User: The target is peptidyl-tRNA hydrolase from unclassified Klosneuvirinae.

Target sequence: METKKEDNIVMYIILNSDLSMTKGKCVSQACHVVQLITEKILRSGYESDHIPEEYIIYKKWSLCPTKIVLKATTEQLIRLSKMDGASEMIDDGQTQVHPDSLTCVGFAPSNKLYDIMKDFKLL

Starting antibody Fv, numbered sequentially along each chain: VH: QVQLVQSGAEVKKPGASVKVSCKASGYTFTNSNIHWVRQAPGQGLEWMGTIRPKSGRTNYAQKFQGRVSMTRDTSTSTVYMELSSLRYEDTAVYYCAREGVYYFGDGFYIANRYLDYWGQGTLVTVSS VL: QSVLTQPASVSGSPGQSITISCTGTSSDVGEYIKVSWYQQHPGKAPKLMIYEVSKRPSGVSSRFSGSKSGNTASLTISGLQAEDEADYYCFSFVNPVTYVFGGGTKLTVL

Predicted complex (target, then binder):
């Protein structure tokens, strides 16, 4: 049974499939991005003249907080990092992968990203 | 109060080098990228490159590869940009600018992707 | 050819609204754009006016707003004033560690 599109609020997290990251590194990148997204959204709810829509959607999402973890190529991640609500994570050159690599992009909880995200594969 | 204070104007001959300094204050120096941006007379802003003060890593625009060197001194909260083999077209005002950066303890970071504070600019004139 | 294209100049009269565009013109930008906007008065350093496409830093007038559609970002100045006469630049990243300015737009207030 298909759920309504507007009821399906998801936090998408996309890892770079072109990098040779260990499982632990992939997990830590996702954790970093989730922490950053959460802190930014919660701070915006306290500091704005008006409550931002992103905060309202976050509060709805928090009642049943679904995350989906996908993978994408470097080129795809760079394009995704330029979308609204994106947070990115960059390697400072301390790994054996390409220095200054974009490792992960995460998005604030949204019910408007499925049509973009459906074509990316699960990690 | 965040400030970036640059060294004074310089006059150089073609073929020489110039080193411009940018001293940061009012924030945690290592939580930043420092960008160098130049502007030739009557022209637009041109991105030259970045340095990350925490690691010392640099990234240069391809146009300046081999001629530009950016360094930092964390003990004085100062970054430096050195441009060598100067030409007449290198006459410009050179700016440093801050991009906020948040580091995680495992060598990963996020960059703000905007330049919130700028130095006052340093005029470098290349003339014979 | 610039990766970010802006009109060379725009003009308006006091009290009008004007819009300055910034378009990604190559595969380097892709189908989305994320920019910041800078105002520069003659002889002065640039000043951040808009970040993350549409957000205003503290102390920037609400007359300045930003938006985007596809790979075109826009800076809108409403209630145009004489002090708005300046050069305006968009700025974005190309890849994780390289950045680019638009060519700049001279705003003249008539």
């Amino acid at each position: 049974m298909e759920t309504k599109k507007e009821d399906n609020i998801v936090m998408y997290i996309i890892l770079n499939s072109d990098l040779s990251m260990t499982k632990g590194k992939c997990v830590s990148q996702a954790c970093h991005v989730v922490q950053l997204i959460t802190e930014k959204i919660l701070r915006s709810g306290y500091e704005s003249d008006h409550i931002p829509e992103e905060y309202i959607i976050y509060k709805k999402w928090s009642l049943c907080p679904t995350k989906i973890v996908l993978k994408a190529t470097t080129e795809q991640l760079i394009r995704l990092s330029k979308m609204d609500g994106a947070s990115e994570m960059i390697d400072d050159g301390q790994t054996q992968v390409h220095p200054d690599s974009l490792t992960c992009v995460g998005f604030a909880p949204s019910n408007k990203l499925y049509d973009i995200m459906k074509d990316f594969k699960l990690l | 109060q965040v400030q970036l204070v640059q060294s004074g104007a310089e006059v150089k001959k073609p073929g020489a080098s110039v080193k411009v300094s940018c001293k940061a204050s009012g924030y945690t120096f290592t939580n930043s990228n420092i960008h160098w941006v130049r502007q030739a007379p009557g022209q637009g802003l041109e991105w030259m490159g970045t340095i990350r003060p925490k690691s010392g890593r640099t990234n240069y625009a391809q146009k300046f590869q081999g001629r530009v060197s950016m360094t930092r001194d964390t003990s004085t909260s100062t970054v430096y940009m050195e441009l060598s083999s100067l030409r007449y077209e290198d006459t410009a005002v050179y700016y440093c600018a801050r991009e906020g950066v948040y580091y995680f303890g495992d060598g990963f970071y996020i960059a703000n992707r905007y330049l919130d504070y700028w130095g006052q600019g340093t005029l470098v004139t290349v003339s014979s | 050819q610039s990766v970010l294209t802006q009109p060379a100049s725009v003009s308006g009269s006091p009290g009008q609204s004007i819009t300055i565009s910034c378009t990604g013109t190559s595969s380097d930008v892709g189908e989305y754009i994320k920019v910041s906007w800078y105002q520069q008065h003659p002889g002065k350093a640039p000043k951040l006016m808009i970040y993350e496409v549409s957000k205003r830093p503290s102390g920037v007038s609400s007359r300045f707003s930003g938006s985007k559609s596809g790979n075109t970002a826009s800076l809108t100045i409403s209630g145009l004033q004489a002090e708005d006469e300046a050069d305006y630049y968009c700025f974005s990243f190309v890849n994780p560690v390289t950045y680019v300015f638009g060519g700049g737009t001279k705003l003249t207030v008539l």

Every structure and binding effect described here is a computational prediction, not a measurement.

What happens with heavy Tyr103 to Gly and light Tyr32 to Leu?

Advisor: Predicted binding is weaker, so the starting design remains the running best. In CDR-H3, glycine gives up the ring that rests against target Asp92. In CDR-L1, leucine still meets target Lys82 and Met83, but light Lys34 and Lys68 lose contacts with that lysine. Either mutation could be responsible.

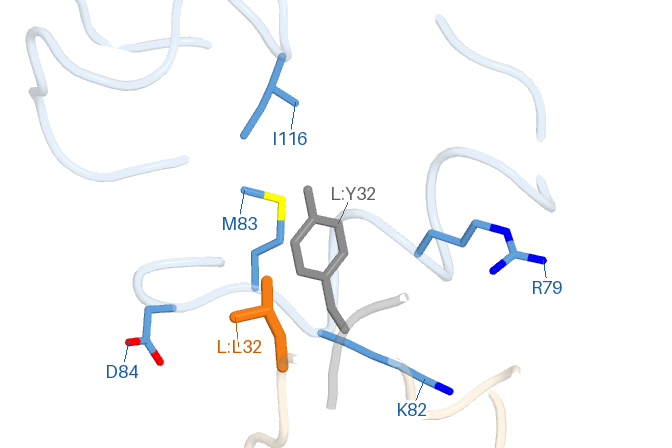
Light Tyr32 to Leu near target Lys82 and Met83, with the old side chain gray, the new one orange and target residues blue. The close-ups each come from a single predicted structure, whose polar contacts are dashed; some don't hold up in repeat predictions, and the text doesn't count them.

User: What about heavy Phe104 to Tyr with light Lys34 to Arg?

Advisor: This pair ranks higher and becomes the running best. Heavy Tyr104 stays against target His32 and Met89 and adds a hydrogen bond to the His32 backbone. Light Arg34 keeps lysine's contacts with target Ser81 and Lys82, adding a hydrogen bond to the Ala86 backbone and a salt bridge to Glu88. Arginine's broad, charged tip suits several acceptors at once, though this trial cannot divide the credit.

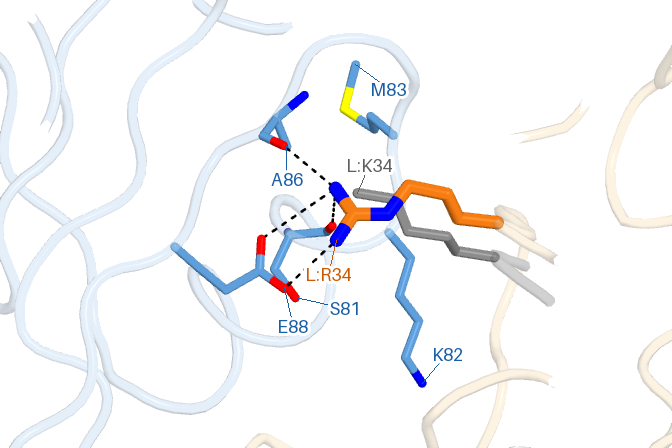
Light Lys34 to Arg beside target Ser81, Lys82, Ala86 and Glu88.

User: And heavy Asp106 to Leu with light Tyr32 to Glu?

Advisor: The result is expected to be a weaker binder, and both are dropped. Leucine cannot replace the aspartate's hydrogen bond to target His32, and heavy Tyr104 loses its bond to that residue too. Light Glu32 still touches target Lys82 and Met83, but forms no salt bridge to compensate.

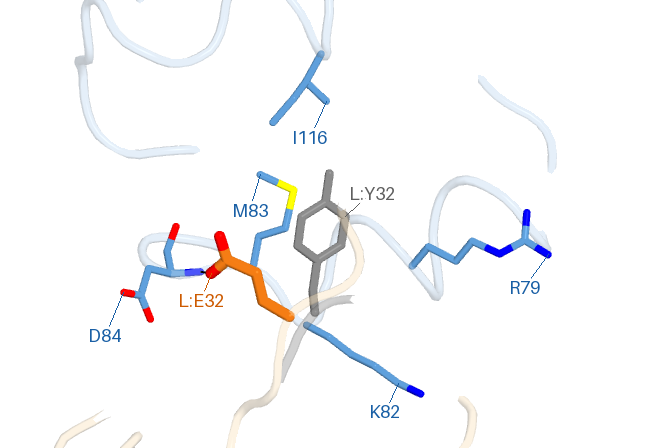
Light Tyr32 to Glu near target Lys82 and Met83.

User: How do heavy Arg52 to Asn and heavy Tyr102 to Ile fare?

Advisor: They rank lower than the running best. Arg52, in CDR-H2, forms salt bridges with target Asp92 and Asp100, whereas the short, neutral asparagine only grazes Asp92. Heavy Ile102 also loses tyrosine's contact with target Leu36. Removing a positive charge between two acids is a plausible cost.

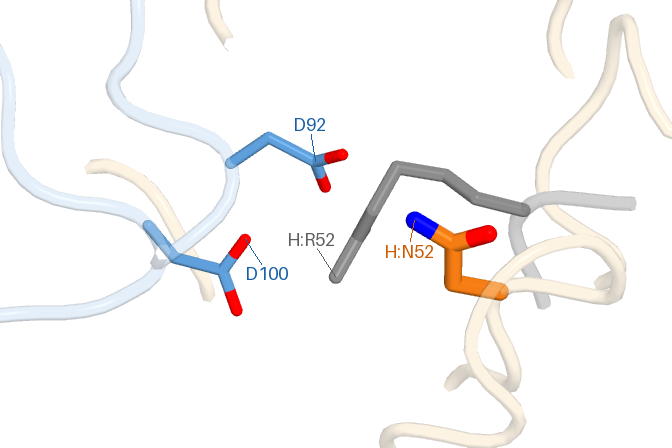
Heavy Arg52 to Asn with target Asp92 and Asp100.

User: What does heavy Tyr102 to Gln do alongside light Arg34 to Tyr?

Advisor: The combination is computed to be unfavorable and is not kept. Heavy Gln102 leaves target Leu36 and merely brushes Glu39. Light Tyr34 still lies against target Lys82, but the Glu88 salt bridge and both backbone hydrogen bonds disappear, suggesting that bulk cannot replace arginine's polar contacts.

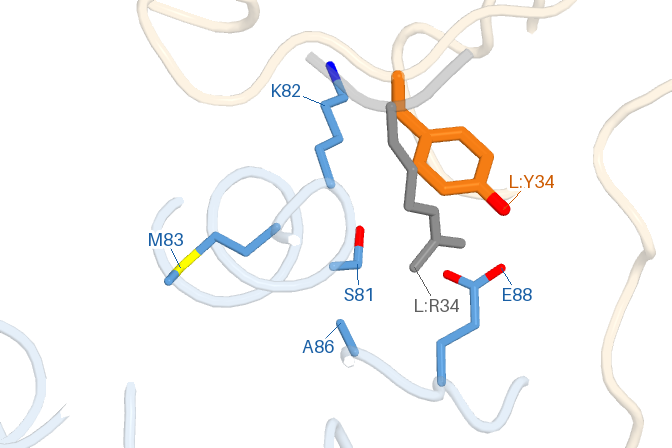
Light Arg34 to Tyr among target Ser81, Lys82, Ala86 and Glu88.

User: Suppose heavy Arg52 goes to Ser and heavy Arg113 to Tyr?

Advisor: Predicted binding is weaker, leaving the running best unchanged. Serine loses both salt bridges to target Asp92 and Asp100. Tyr113, in CDR-H3, reaches target Glu88, but with a neutral hydrogen bond in place of a salt bridge. These acidic sites appear to prefer positive partners.

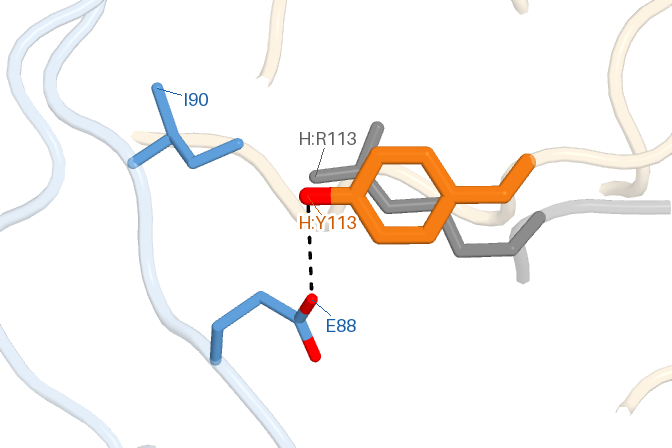
Heavy Arg113 to Tyr near target Glu88 and Ile90.

User: What about heavy Tyr104 to Phe with light Val94 to Leu?

Advisor: This design ranks lower and is set aside. Phenylalanine loses the hydrogen bond to the target His32 backbone, while keeping its ring contacts and adding Leu36. Light Leu94, in CDR-L3, bonds to target Lys82 through its backbone just as valine does. Several heavy-chain contacts with target Asp92 also vanish, so the cause is unclear.

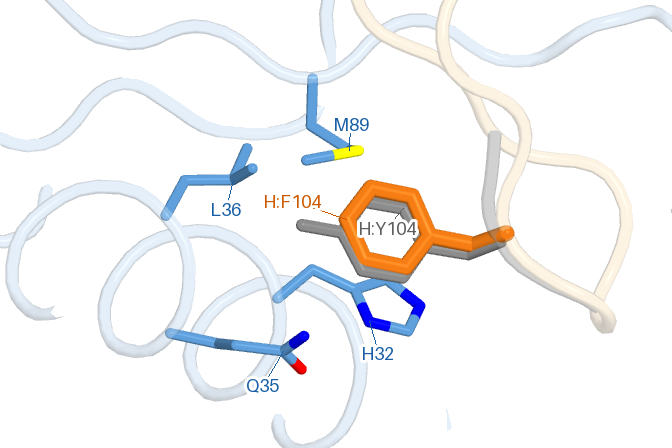
Heavy Tyr104 to Phe near target His32, Leu36 and Met89.

User: And heavy Tyr104 to Phe with heavy Ile110 to Trp?

Advisor: This one is expected to be a stronger binder, and both mutations enter the running best. Phe104 again gives up its hydrogen bond but stays against target His32 and Met89. Heavy Trp110 keeps target Leu36 and trades Val33, Glu88 and Met89 for Lys40 and Ser87, while light Glu52 loses its salt bridge to Lys40.

A broad ring can cover both a leucine and a lysine's hydrocarbon stem. Since Phe104 also appears in the previous, lower-ranked trial, tryptophan is the likelier contributor, though it is not tested alone.

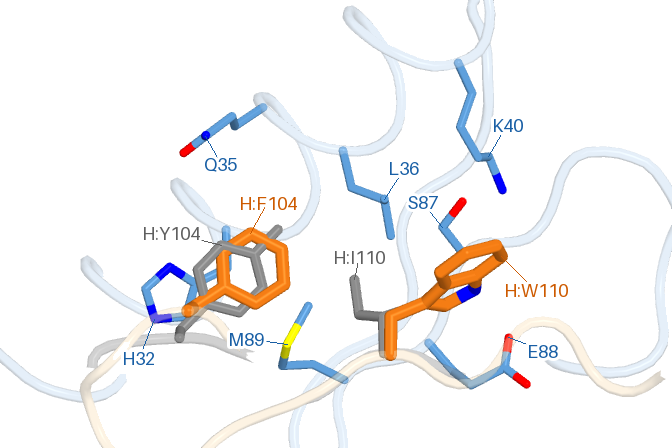
Heavy Ile110 to Trp and Tyr104 to Phe with target His32, Leu36, Lys40 and Met89.

User: What comes of heavy Trp110 to Leu with heavy Arg113 to Pro?

Advisor: The design ranks far lower and is discarded. No reliable bound arrangement emerges, so the new contacts are unknown. The mutations remove the ring against target Leu36 and Lys40 and the charge paired with Glu88. Proline may also distort CDR-H3 by restricting its backbone.

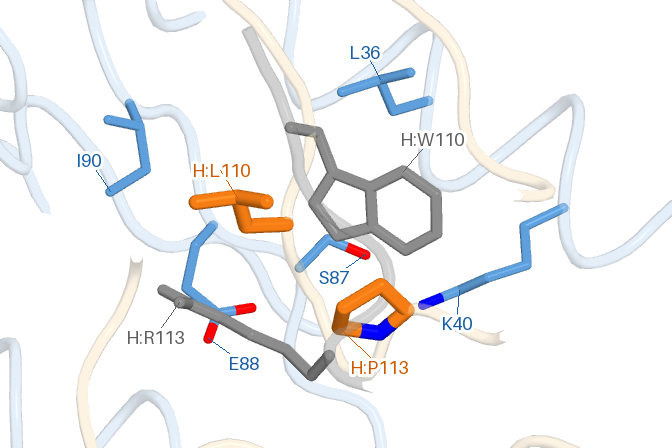
Heavy Trp110 to Leu and Arg113 to Pro with target Leu36, Lys40 and Glu88.

User: How about heavy Phe104 to Leu with light Tyr32 to Phe?

Advisor: Predicted binding is weaker, so neither carries forward. Heavy Leu104 retains target His32 and Met89 and adds Gln35 and a backbone hydrogen bond to His32, but heavy Asp106 loses its hold on that histidine. Light Phe32 only skims target Lys82 and Met83. Those losses may outweigh the gains.

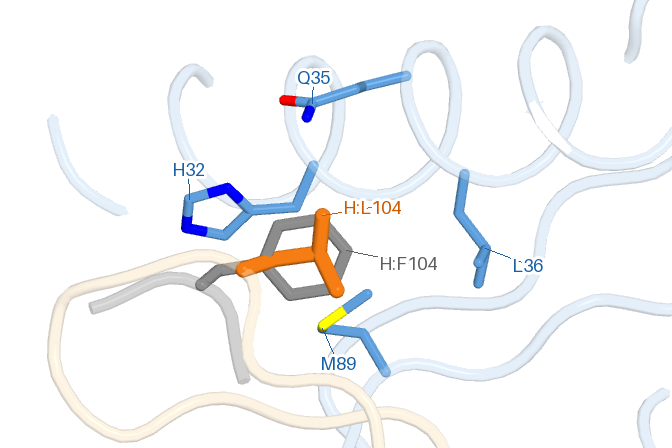
Heavy Phe104 to Leu near target His32, Gln35 and Met89.

User: What happens with heavy Ser55 to Tyr and light Pro96 to Ala?

Advisor: Together they are computed to be favorable, giving a new running best. In CDR-H2, Tyr55 exchanges serine's hydrogen bond to target Asp92 for ring contact with Asp92 and Gln94, and heavy Arg57 gains a salt bridge to Asp92. Light Ala96 loses target Ile78 but keeps Ile90 and Leu102. Fuller enclosure of Asp92 may explain the gain, though alanine could also help by relaxing CDR-L3.

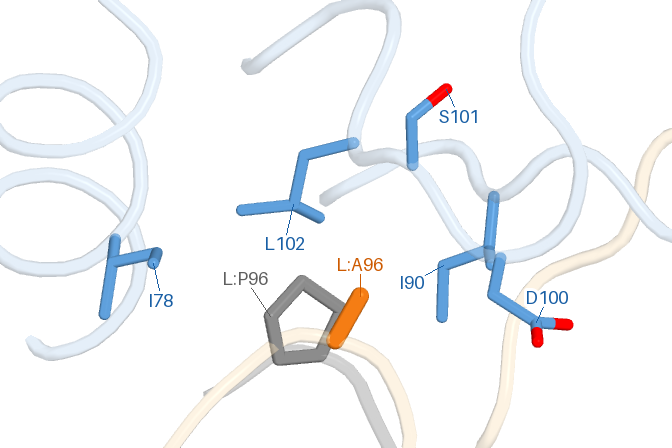
Light Pro96 to Ala near target Ile78, Ile90 and Leu102.

User: And heavy Asp106 to Glu with light Tyr32 to Ala?

Advisor: Predicted binding is about the same, and the running best stands. The longer glutamate loses the hydrogen bond to target His32 and only grazes Gln94. Light Ala32 keeps target Lys82 but loses Met83. New contacts, including light Val29 with target Arg79, may compensate, so neither original side chain looks indispensable.

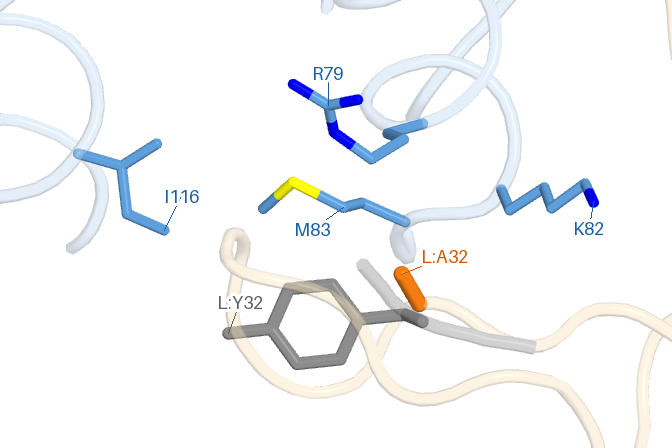
Light Tyr32 to Ala near target Arg79, Lys82 and Met83.

User: What about heavy Trp110 to Ile with light Arg34 to Lys?

Advisor: This pair ranks lower and is not adopted. Heavy Ile110 touches target Leu36 but misses Lys40, while light Lys34 loses the target's Ala86 backbone and Glu88. Both restore starting residues, supporting the value of tryptophan, arginine or both.

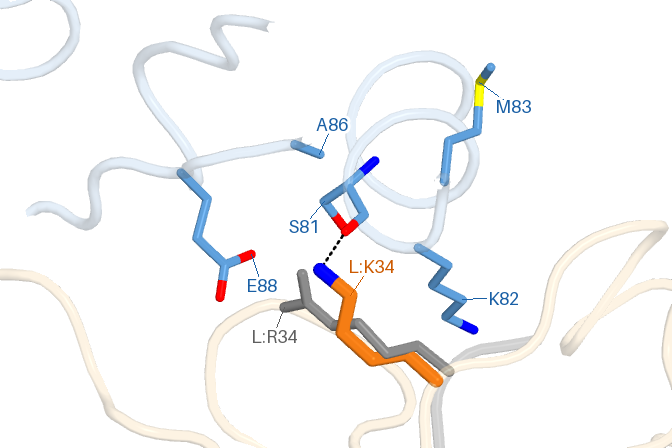
Light Arg34 to Lys beside target Ser81, Ala86 and Glu88.

User: How do heavy Tyr103 to Phe and heavy Phe104 to Pro fare?

Advisor: The design is expected to be a weaker binder, so the running best holds. Without its hydroxyl, Phe103 loses the hydrogen bond to target Asp92 and nearly all contact with it, and heavy Arg57 loses its salt bridge there. Pro104 still meets target His32 and Met89, but heavy Phe108 slips off Met89. The missing hydroxyl and a stiffer loop could both matter.

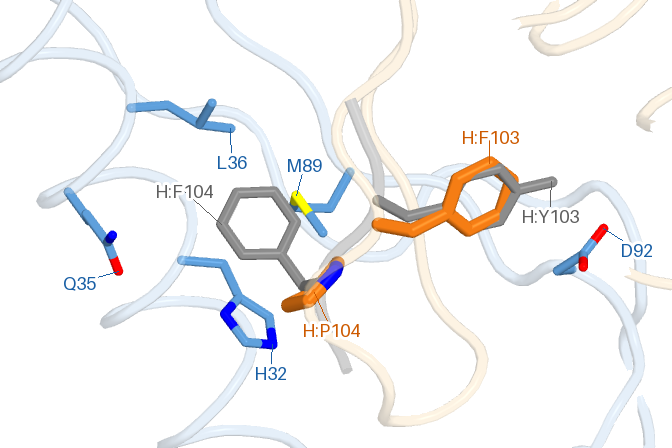
Heavy Tyr103 to Phe and Phe104 to Pro with target His32, Met89 and Asp92.

User: Which design is best overall, and what does this target want?

Advisor: The best carries heavy Ser55 to Tyr, heavy Ile110 to Trp, light Lys34 to Arg and light Pro96 to Ala, with heavy position 104 back at phenylalanine. It ranks far higher than the start, with a confidently modelled interface.

Final sequence: VH: QVQLVQSGAEVKKPGASVKVSCKASGYTFTNSNIHWVRQAPGQGLEWMGTIRPKYGRTNYAQKFQGRVSMTRDTSTSTVYMELSSLRYEDTAVYYCAREGVYYFGDGFYWANRYLDYWGQGTLVTVSS VL: QSVLTQPASVSGSPGQSITISCTGTSSDVGEYIRVSWYQQHPGKAPKLMIYEVSKRPSGVSSRFSGSKSGNTASLTISGLQAEDEADYYCFSFVNAVTYVFGGGTKLTVL

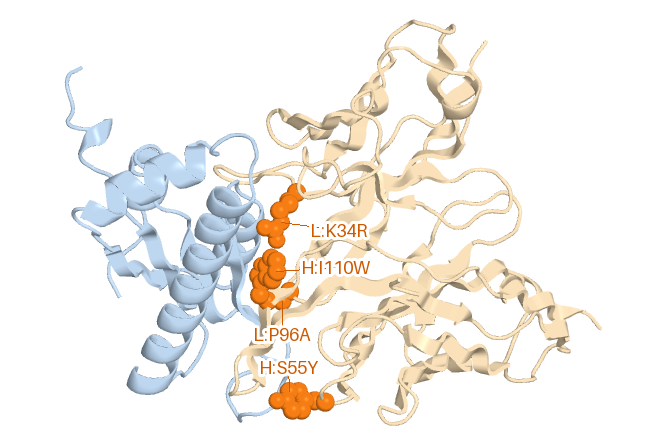
The whole final complex, with the target pale blue, the binder pale orange and side chains that differ from the start as orange spheres.

The predictions favor positive charge facing the target's acids: heavy Arg52 and Arg57 at Asp92 and Asp100, and heavy Arg113 and light Arg34 at Glu88. Heavy Tyr55 and Tyr103 surround target Asp92, the latter donating a hydrogen bond.

They also favor aromatic rings along CDR-H3, with heavy Phe104 against target His32 and Met89, and heavy Trp110 across Leu36 and Lys40. Heavy Phe108 contacts a broad patch including target Met89, while heavy Gly107 and Tyr109 pair backbone to backbone with target Asp92 and Ile90, though these three positions are never varied. A small side chain suffices at light 96.

Because mutations come in pairs, individual effects remain inferences. The predictions argue against neutralizing heavy Arg52, heavy Arg113 or light Arg34, replacing heavy Tyr102 or Tyr103, shrinking heavy Trp110, and putting proline at heavy 104 or 113.